Shaping a minibinder against an ArsR/SmtB transcription factor

The target is an ArsR/SmtB family transcription factor from an unclassified Rhizobium, or possibly one domain of it. Its site is a largely helical, hydrophobic surface edged with charges, facing the second and third helices of an 89-residue minibinder.

Target: MKLQDNPQHLALAADLVRCLANPYRLRIVEKIWRKEASVGELSSSLSLSQSALSQHLAILRASNIVSTRRHMQTIYYTLSSPAAVEVLEALQDIFSEERAAERTDF

Starting binder: EEEEEEEEEEEEEEGIEEDEAFELMREMWREVREEAEDDEQYEELAELAEDLFQLFYTIAREHGLSRKQARKAARTFRRIFYKLVRRLR

Modelled complex:
Amino acid sequence: MKLQDNPQHLALAADLVRCLANPYRLRIVEKIWRKEASVGELSSSLSLSQSALSQHLAILRASNIVSTRRHMQTIYYTLSSPAAVEVLEALQDIFSEERAAERTDF
Amino acid sequence: EEEEEEEEEEEEEEGIEEDEAFELMREMWREVREEAEDDEQYEELAELAEDLFQLFYTIAREHGLSRKQARKAARTFRRIFYKLVRRLR
Repeated sequence: MKLQDNPQHLALAADLVRCLANPYRLRIVEKIWRKEASVGELSSSLSLSQSALSQHLAILRASNIVSTRRHMQTIYYTLSSPAAVEVLEALQDIFSEERAAERTDF
Repeated sequence: EEEEEEEEEEEEEEGIEEDEAFELMREMWREVREEAEDDEQYEELAELAEDLFQLFYTIAREHGLSRKQARKAARTFRRIFYKLVRRLR
């Protein structure tokens, strides 16, 4: 199977981008990019109600962007989409430029 | 080590809203019109382009990007779009 010829690949890419084009979902994904986070940690970090957070997490799960891991009674979310990681890594240039601008102004 | 003040013109206040967002959108719509093989693919590419624009806008607002940073972000999103479109070939 060739990924280049798979129309489902484009739809999956659009779905990924659509999911990330929400400020709360973007912050969730950024929070769990390199380290898993519990629902409690996400709720506190984002100042979101339980209901709003649950809705965003459900959308991310349905799009296969995140996975869950259970330890005892706590559910942890991790980033499981290689495409989402690629998007975040591509954006690191933006953050690197931000740090460089802070250190040296023209 | 001497600064070249005339090296680059100072950024106008209109960086992201007028130049960079417009260029990103224009490039992605050009790609949609040129790369789509049929109506179904055209619709999917258009959705991708619109969603990438929304993601760019969300990131620019959430991180408070300067005009210089927003230009870099716009180039990055255009690169992502081309990458995804090329995979359909």

Every structure and outcome here is a computer's prediction of binding, with nothing measured. Each step makes swaps in the working design, the best binder so far, and is judged against it.

Problem: What comes of changing histidine 63 to lysine in the second helix and arginine 87 to alanine in the third?

Solution: The pair is predicted to be harmless but brings no gain, and is set aside. Lys63 turns a hydrogen bond with the target's Glu30 into a salt bridge and keeps contact with its Phe95. Ala87 rests against the target's Gln4, which the arginine only grazed.

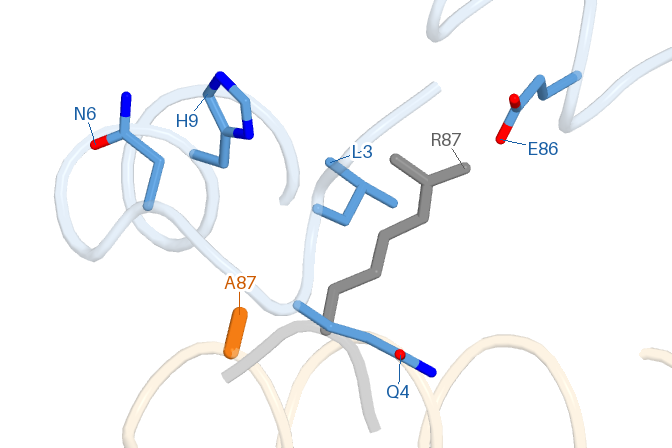
Arginine 87 to alanine, with the old side chain gray, the new one orange and target residues, including Gln4 and His9, blue. Here and below, any dashes link polar atoms that lie close in one sampled model; the text counts only contacts that most of the models share.

Problem: What if histidine 63 to lysine comes with serine 66 to asparagine in the loop, and arginine 67 to proline and leucine 88 to alanine in the third helix?

Solution: This set is predicted to be helpful and becomes the working design. Lys63 again pairs with the target's Glu30. Ala88 touches the target's His9 as well as Leu10, and binder Glu62 gains a salt bridge to target Arg27. Positions 66 and 67 make no lasting contact, and no single swap can be credited.

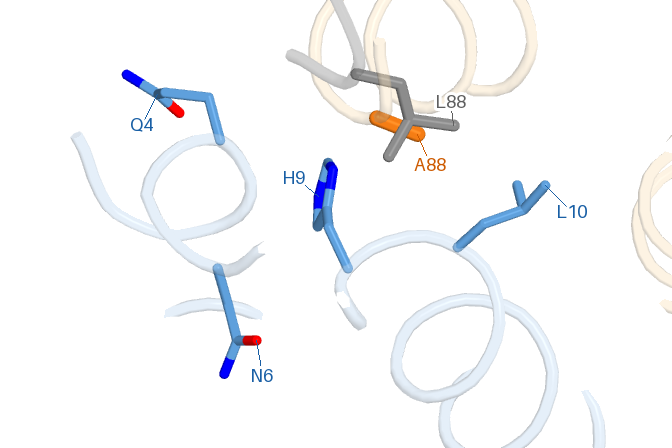
Leucine 88 to alanine, beside the target's His9 and Leu10.

Problem: How do leucine 55 to glutamate, lysine 68 to valine, lysine 72 to arginine and arginine 87 to tryptophan fare together?

Solution: They are predicted to be very harmful, leaving no reliable binding arrangement. Leu55, in the second helix, lay against the target's Val17, Leu20 and Ala21, a poor setting for a charge. The third-helix swaps may also contribute, since Lys72 hydrogen-bonded to the backbone of target Asp93, though Lys68 and Arg87 made only glancing contact.

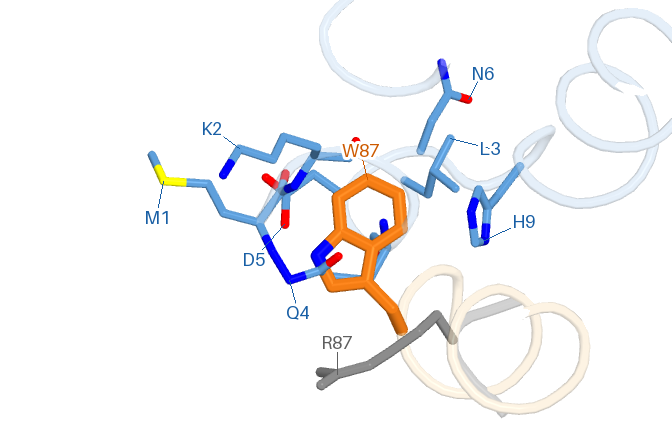
Arginine 87 to tryptophan, overlaid on the earlier pose near the target's Gln4 and His9.

Problem: What does leucine 55 to phenylalanine do alone?

Solution: It is predicted to be harmful, and the binder's placement becomes uncertain. Phenylalanine is hydrophobic too, so the patch formed by the target's Val17, Leu20 and Ala21 probably selects for leucine's size and shape as well.

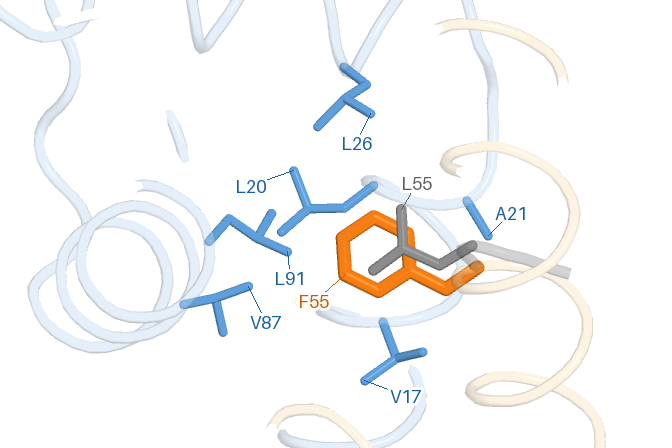
Leucine 55 to phenylalanine, among the target's Val17, Leu20 and Ala21.

Problem: What follows from isoleucine 80 to lysine with arginine 87 to glutamate, both in the third helix?

Solution: The prediction is very harmful, with no dependable fit. Ile80 covered the target's Ala90, whose methyl group offers a charge nothing to pair with. Arg87 was peripheral, but this step cannot separate the swaps.

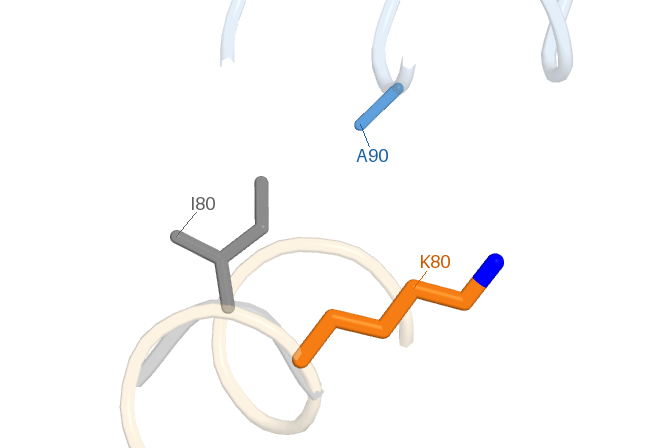
Isoleucine 80 to lysine, overlaid on the earlier pose by the target's Ala90.

Problem: What about glutamate 1 to serine, at the binder's tip?

Solution: This swap is predicted to be harmless, making no real difference, and is not kept. Neither residue stays in touch with the target.

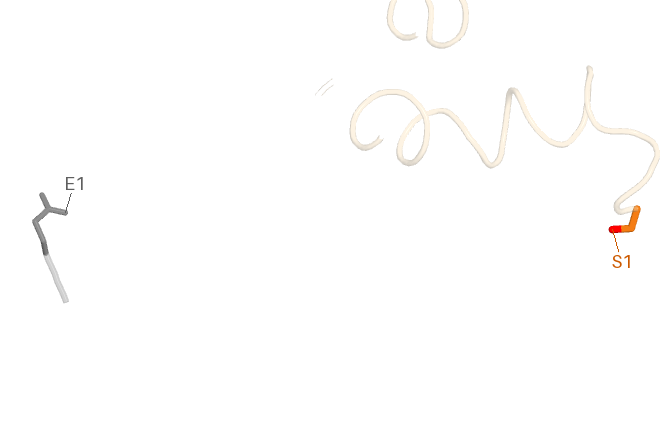
Glutamate 1 to serine, with no target residue near enough to draw.

Problem: How does the second helix respond to leucine 45 to asparagine?

Solution: The swap is predicted to be harmful, and the complex is no longer modelled with confidence. Leu45 met the target's Leu10, and a polar amide is presumably a poor partner for that greasy side chain.

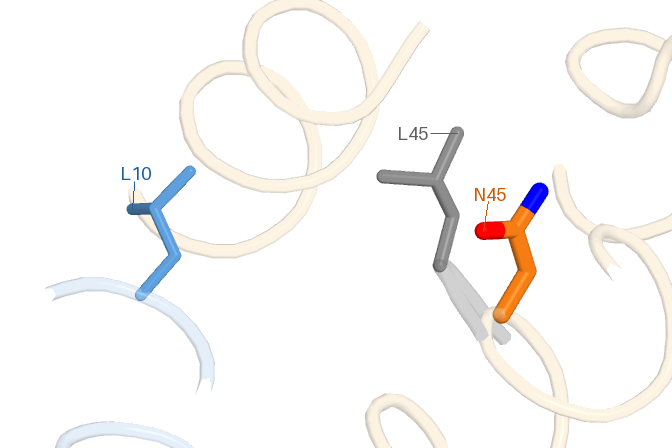
Leucine 45 to asparagine, next to the target's Leu10.

Problem: What results from isoleucine 59 to arginine, alanine 73 to isoleucine, threonine 76 to tyrosine and isoleucine 80 to serine?

Solution: Together they are predicted to be very harmful, and no convincing complex emerges. Ile59, in the second helix, met the target's Leu91 and Phe95, while the third-helix residues covered its Ala90 and Ile94. Added charge, added bulk or lost hydrophobic cover could each be responsible.

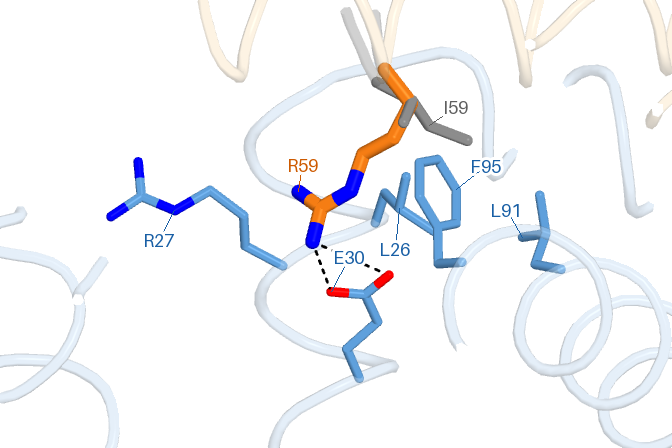
Isoleucine 59 to arginine, near the target's Leu26, Leu91 and Phe95.

Problem: What happens with isoleucine 80 to arginine alone?

Solution: It is predicted to be very harmful, leaving the binding arrangement unresolved. With the swap isolated, the likely lesson is that the target's Ala90 needs a nonpolar partner, which fits the earlier lysine and serine variants.

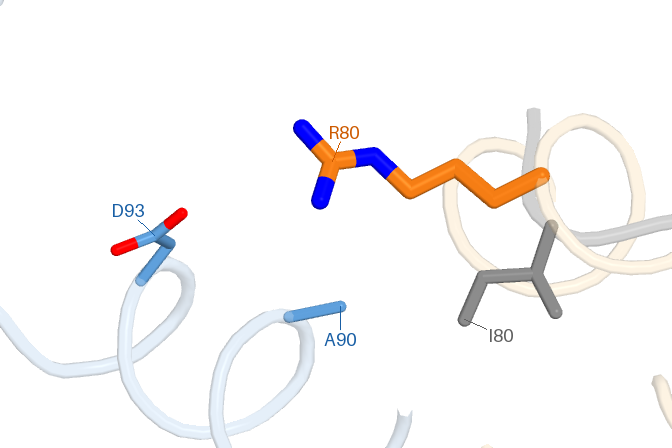
Isoleucine 80 to arginine, overlaid on the earlier pose near the target's Ala90 and Asp93.

Problem: Where do aspartate 51 to serine, glutamate 62 to leucine, threonine 76 to proline and arginine 87 to glutamine lead?

Solution: The group is predicted to be harmful, with no trustworthy placement. It removes the second-helix charges that paired with the target's Arg18 and Arg27. Proline may also distort the third helix where Thr76 met the target's Ala90 and Ile94, so the cause stays open.

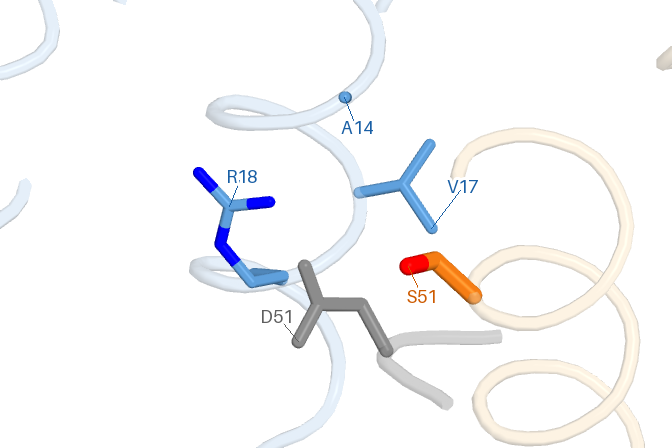
Aspartate 51 to serine, beside the target's Ala14, Val17 and Arg18.

Problem: What is the effect of leucine 52 to glycine, isoleucine 59 to methionine, glutamine 69 to serine and arginine 87 to glutamate?

Solution: These swaps are predicted to be very harmful, and the fit becomes unreliable. Glycine removes the side chain that met the target's Val17 and may loosen the second helix. Ile59's contacts with the target's Leu91 and Phe95 are also at stake, whereas Gln69 and Arg87 only skimmed the surface. None can be singled out.

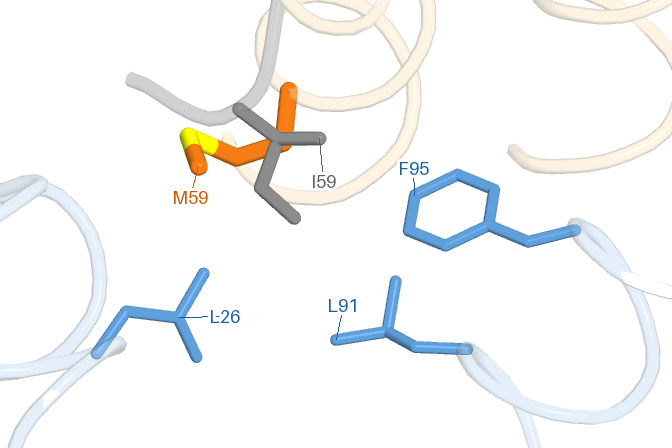
Isoleucine 59 to methionine, near the target's Leu26, Leu91 and Phe95.

Problem: What does aspartate 51 to asparagine do in the second helix?

Solution: It is predicted to be very helpful and enters the working design. The salt bridge to the target's Arg18 goes, but Asn51 still lies against its Val17 and Arg18 and now hydrogen-bonds to the backbone of its Ala14. An amide can donate a hydrogen bond where a carboxylate cannot, and is probably easier to bury beside a valine.

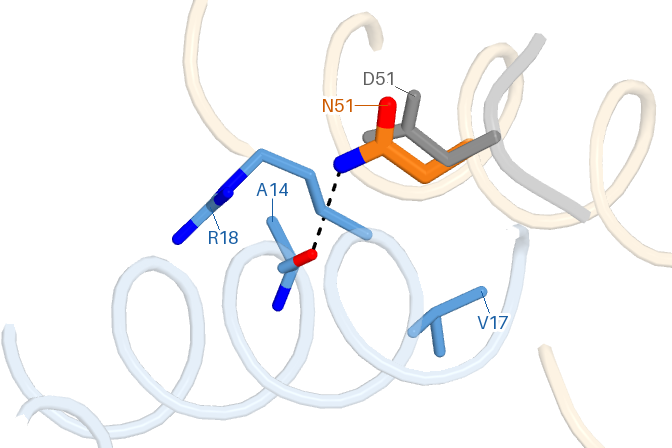
Aspartate 51 to asparagine, with the target's Ala14, Val17 and Arg18.

Problem: How do glutamine 41 to glutamate in the second helix and leucine 84 to phenylalanine in the third work out?

Solution: Predicted to be helpful, both are carried forward. Phe84 keeps contact with the target's Ala13 and reaches its Ala83 and Val87, while binder Arg87 gains a salt bridge to target Glu86. Position 41 only brushes the target's Leu10 either way, so the ring is the likelier contributor, though it is not tested alone.

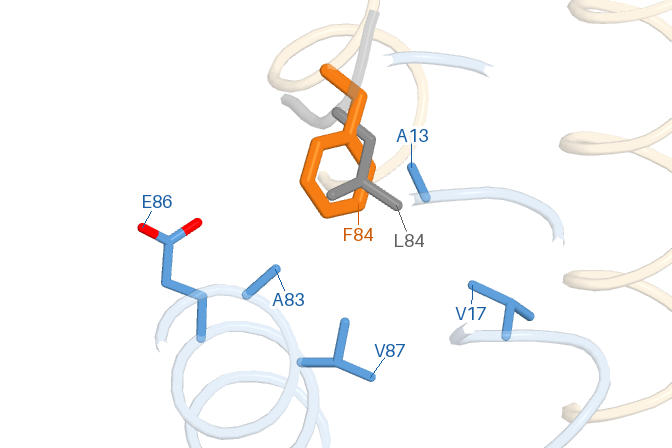
Leucine 84 to phenylalanine, among the target's Ala13, Ala83 and Val87.

Problem: What comes of glutamate 5 to leucine in the opening loop and glutamate 44 to leucine in the second helix?

Solution: The pair is predicted to be helpful and joins the working design. Leu44 adds the target's Ala11 to existing contacts with its Pro7 and Leu10, plausibly suiting that nonpolar patch, while position 5 has no persistent contact. Binder Lys72 gains a salt bridge to target Asp93, and binder Thr58 loses touch with target Ala21. Neither swap is isolated.

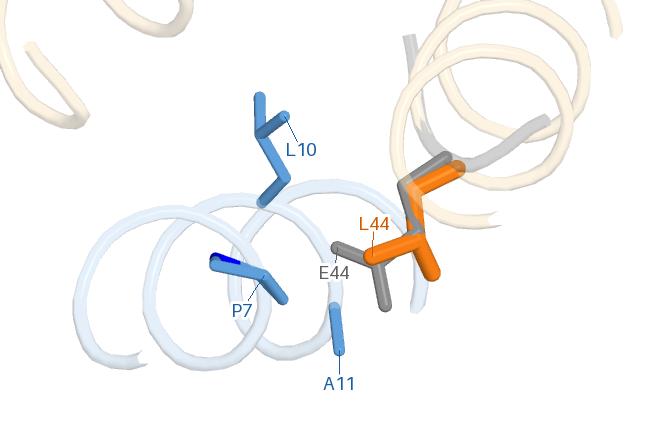
Glutamate 44 to leucine, by the target's Pro7, Leu10 and Ala11.

Problem: What happens with alanine 73 to threonine in the third helix?

Solution: This swap is predicted to be harmful. Thr73 still meets the target's Ile94, but binder Thr76 loses that contact and binder Leu65 leaves target Phe95. The branched side chain may wedge the surfaces apart.

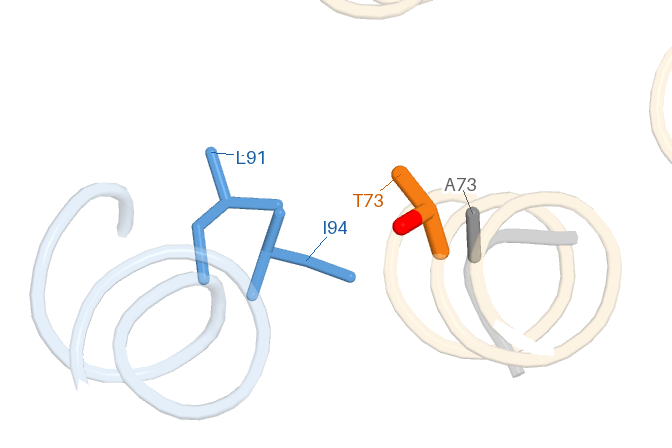
Alanine 73 to threonine, near the target's Leu91 and Ile94.

Problem: How does isoleucine 59 to leucine fare in the second helix?

Solution: It is predicted to be harmless, with no advantage, so isoleucine stays. Leu59 keeps the target's Phe95 but loses its Leu26 and Leu91. Renewed contact between binder Thr58 and target Ala21, and a salt bridge from binder Glu62 to target Arg27, may compensate.

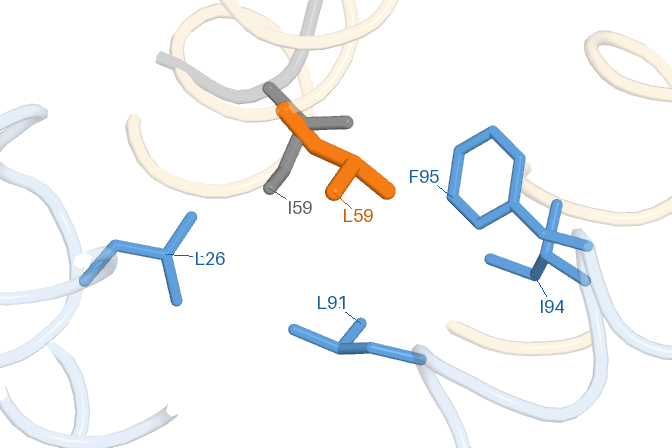
Isoleucine 59 to leucine, with the target's Leu26, Leu91 and Phe95.

The best design overall carries Leu5, Glu41, Leu44, Asn51, Lys63, Asn66, Pro67, Phe84 and Ala88. It has a confidently modelled interface and is predicted to bind far better than the starting binder.

Final binder: EEEELEEEEEEEEEGIEEDEAFELMREMWREVREEAEDDEEYELLAELAENLFQLFYTIAREKGLNPKQARKAARTFRRIFYKFVRRAR

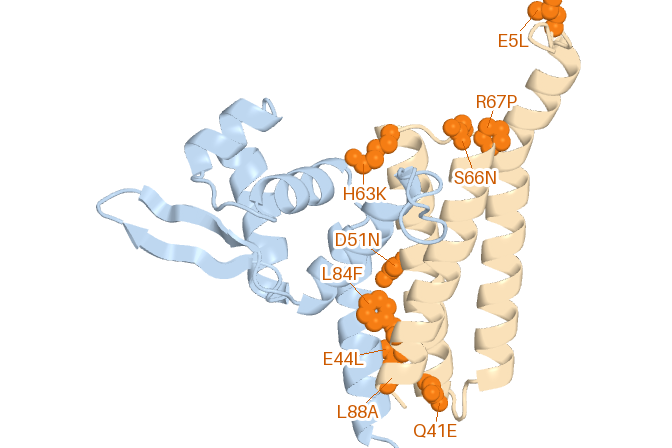
The final complex, with the target pale blue, the binder pale orange and side chains changed from the start as orange spheres.

The predictions favor a well-fitted hydrophobic face. On the binder's second helix, that means leucines at 44 and 45 by the target's Leu10, leucines at 52 and 55 by its Val17, and isoleucine or leucine at 59 by its Phe95. On the third, it means a small alanine at 73 against the target's Ile94, isoleucine at 80 over its Ala90, and probably phenylalanine at 84 toward its Val87.

The clearest single gain is a neutral amide at binder position 51, bonding to the backbone of target Ala14. Binder lysines and arginine at the rim pair with the target's Glu30, Glu86 and Asp93, although their separate worth is unproven. The predictions argue against positive charge at binder position 80, a polar residue at 45, and extra bulk at 55 or 73.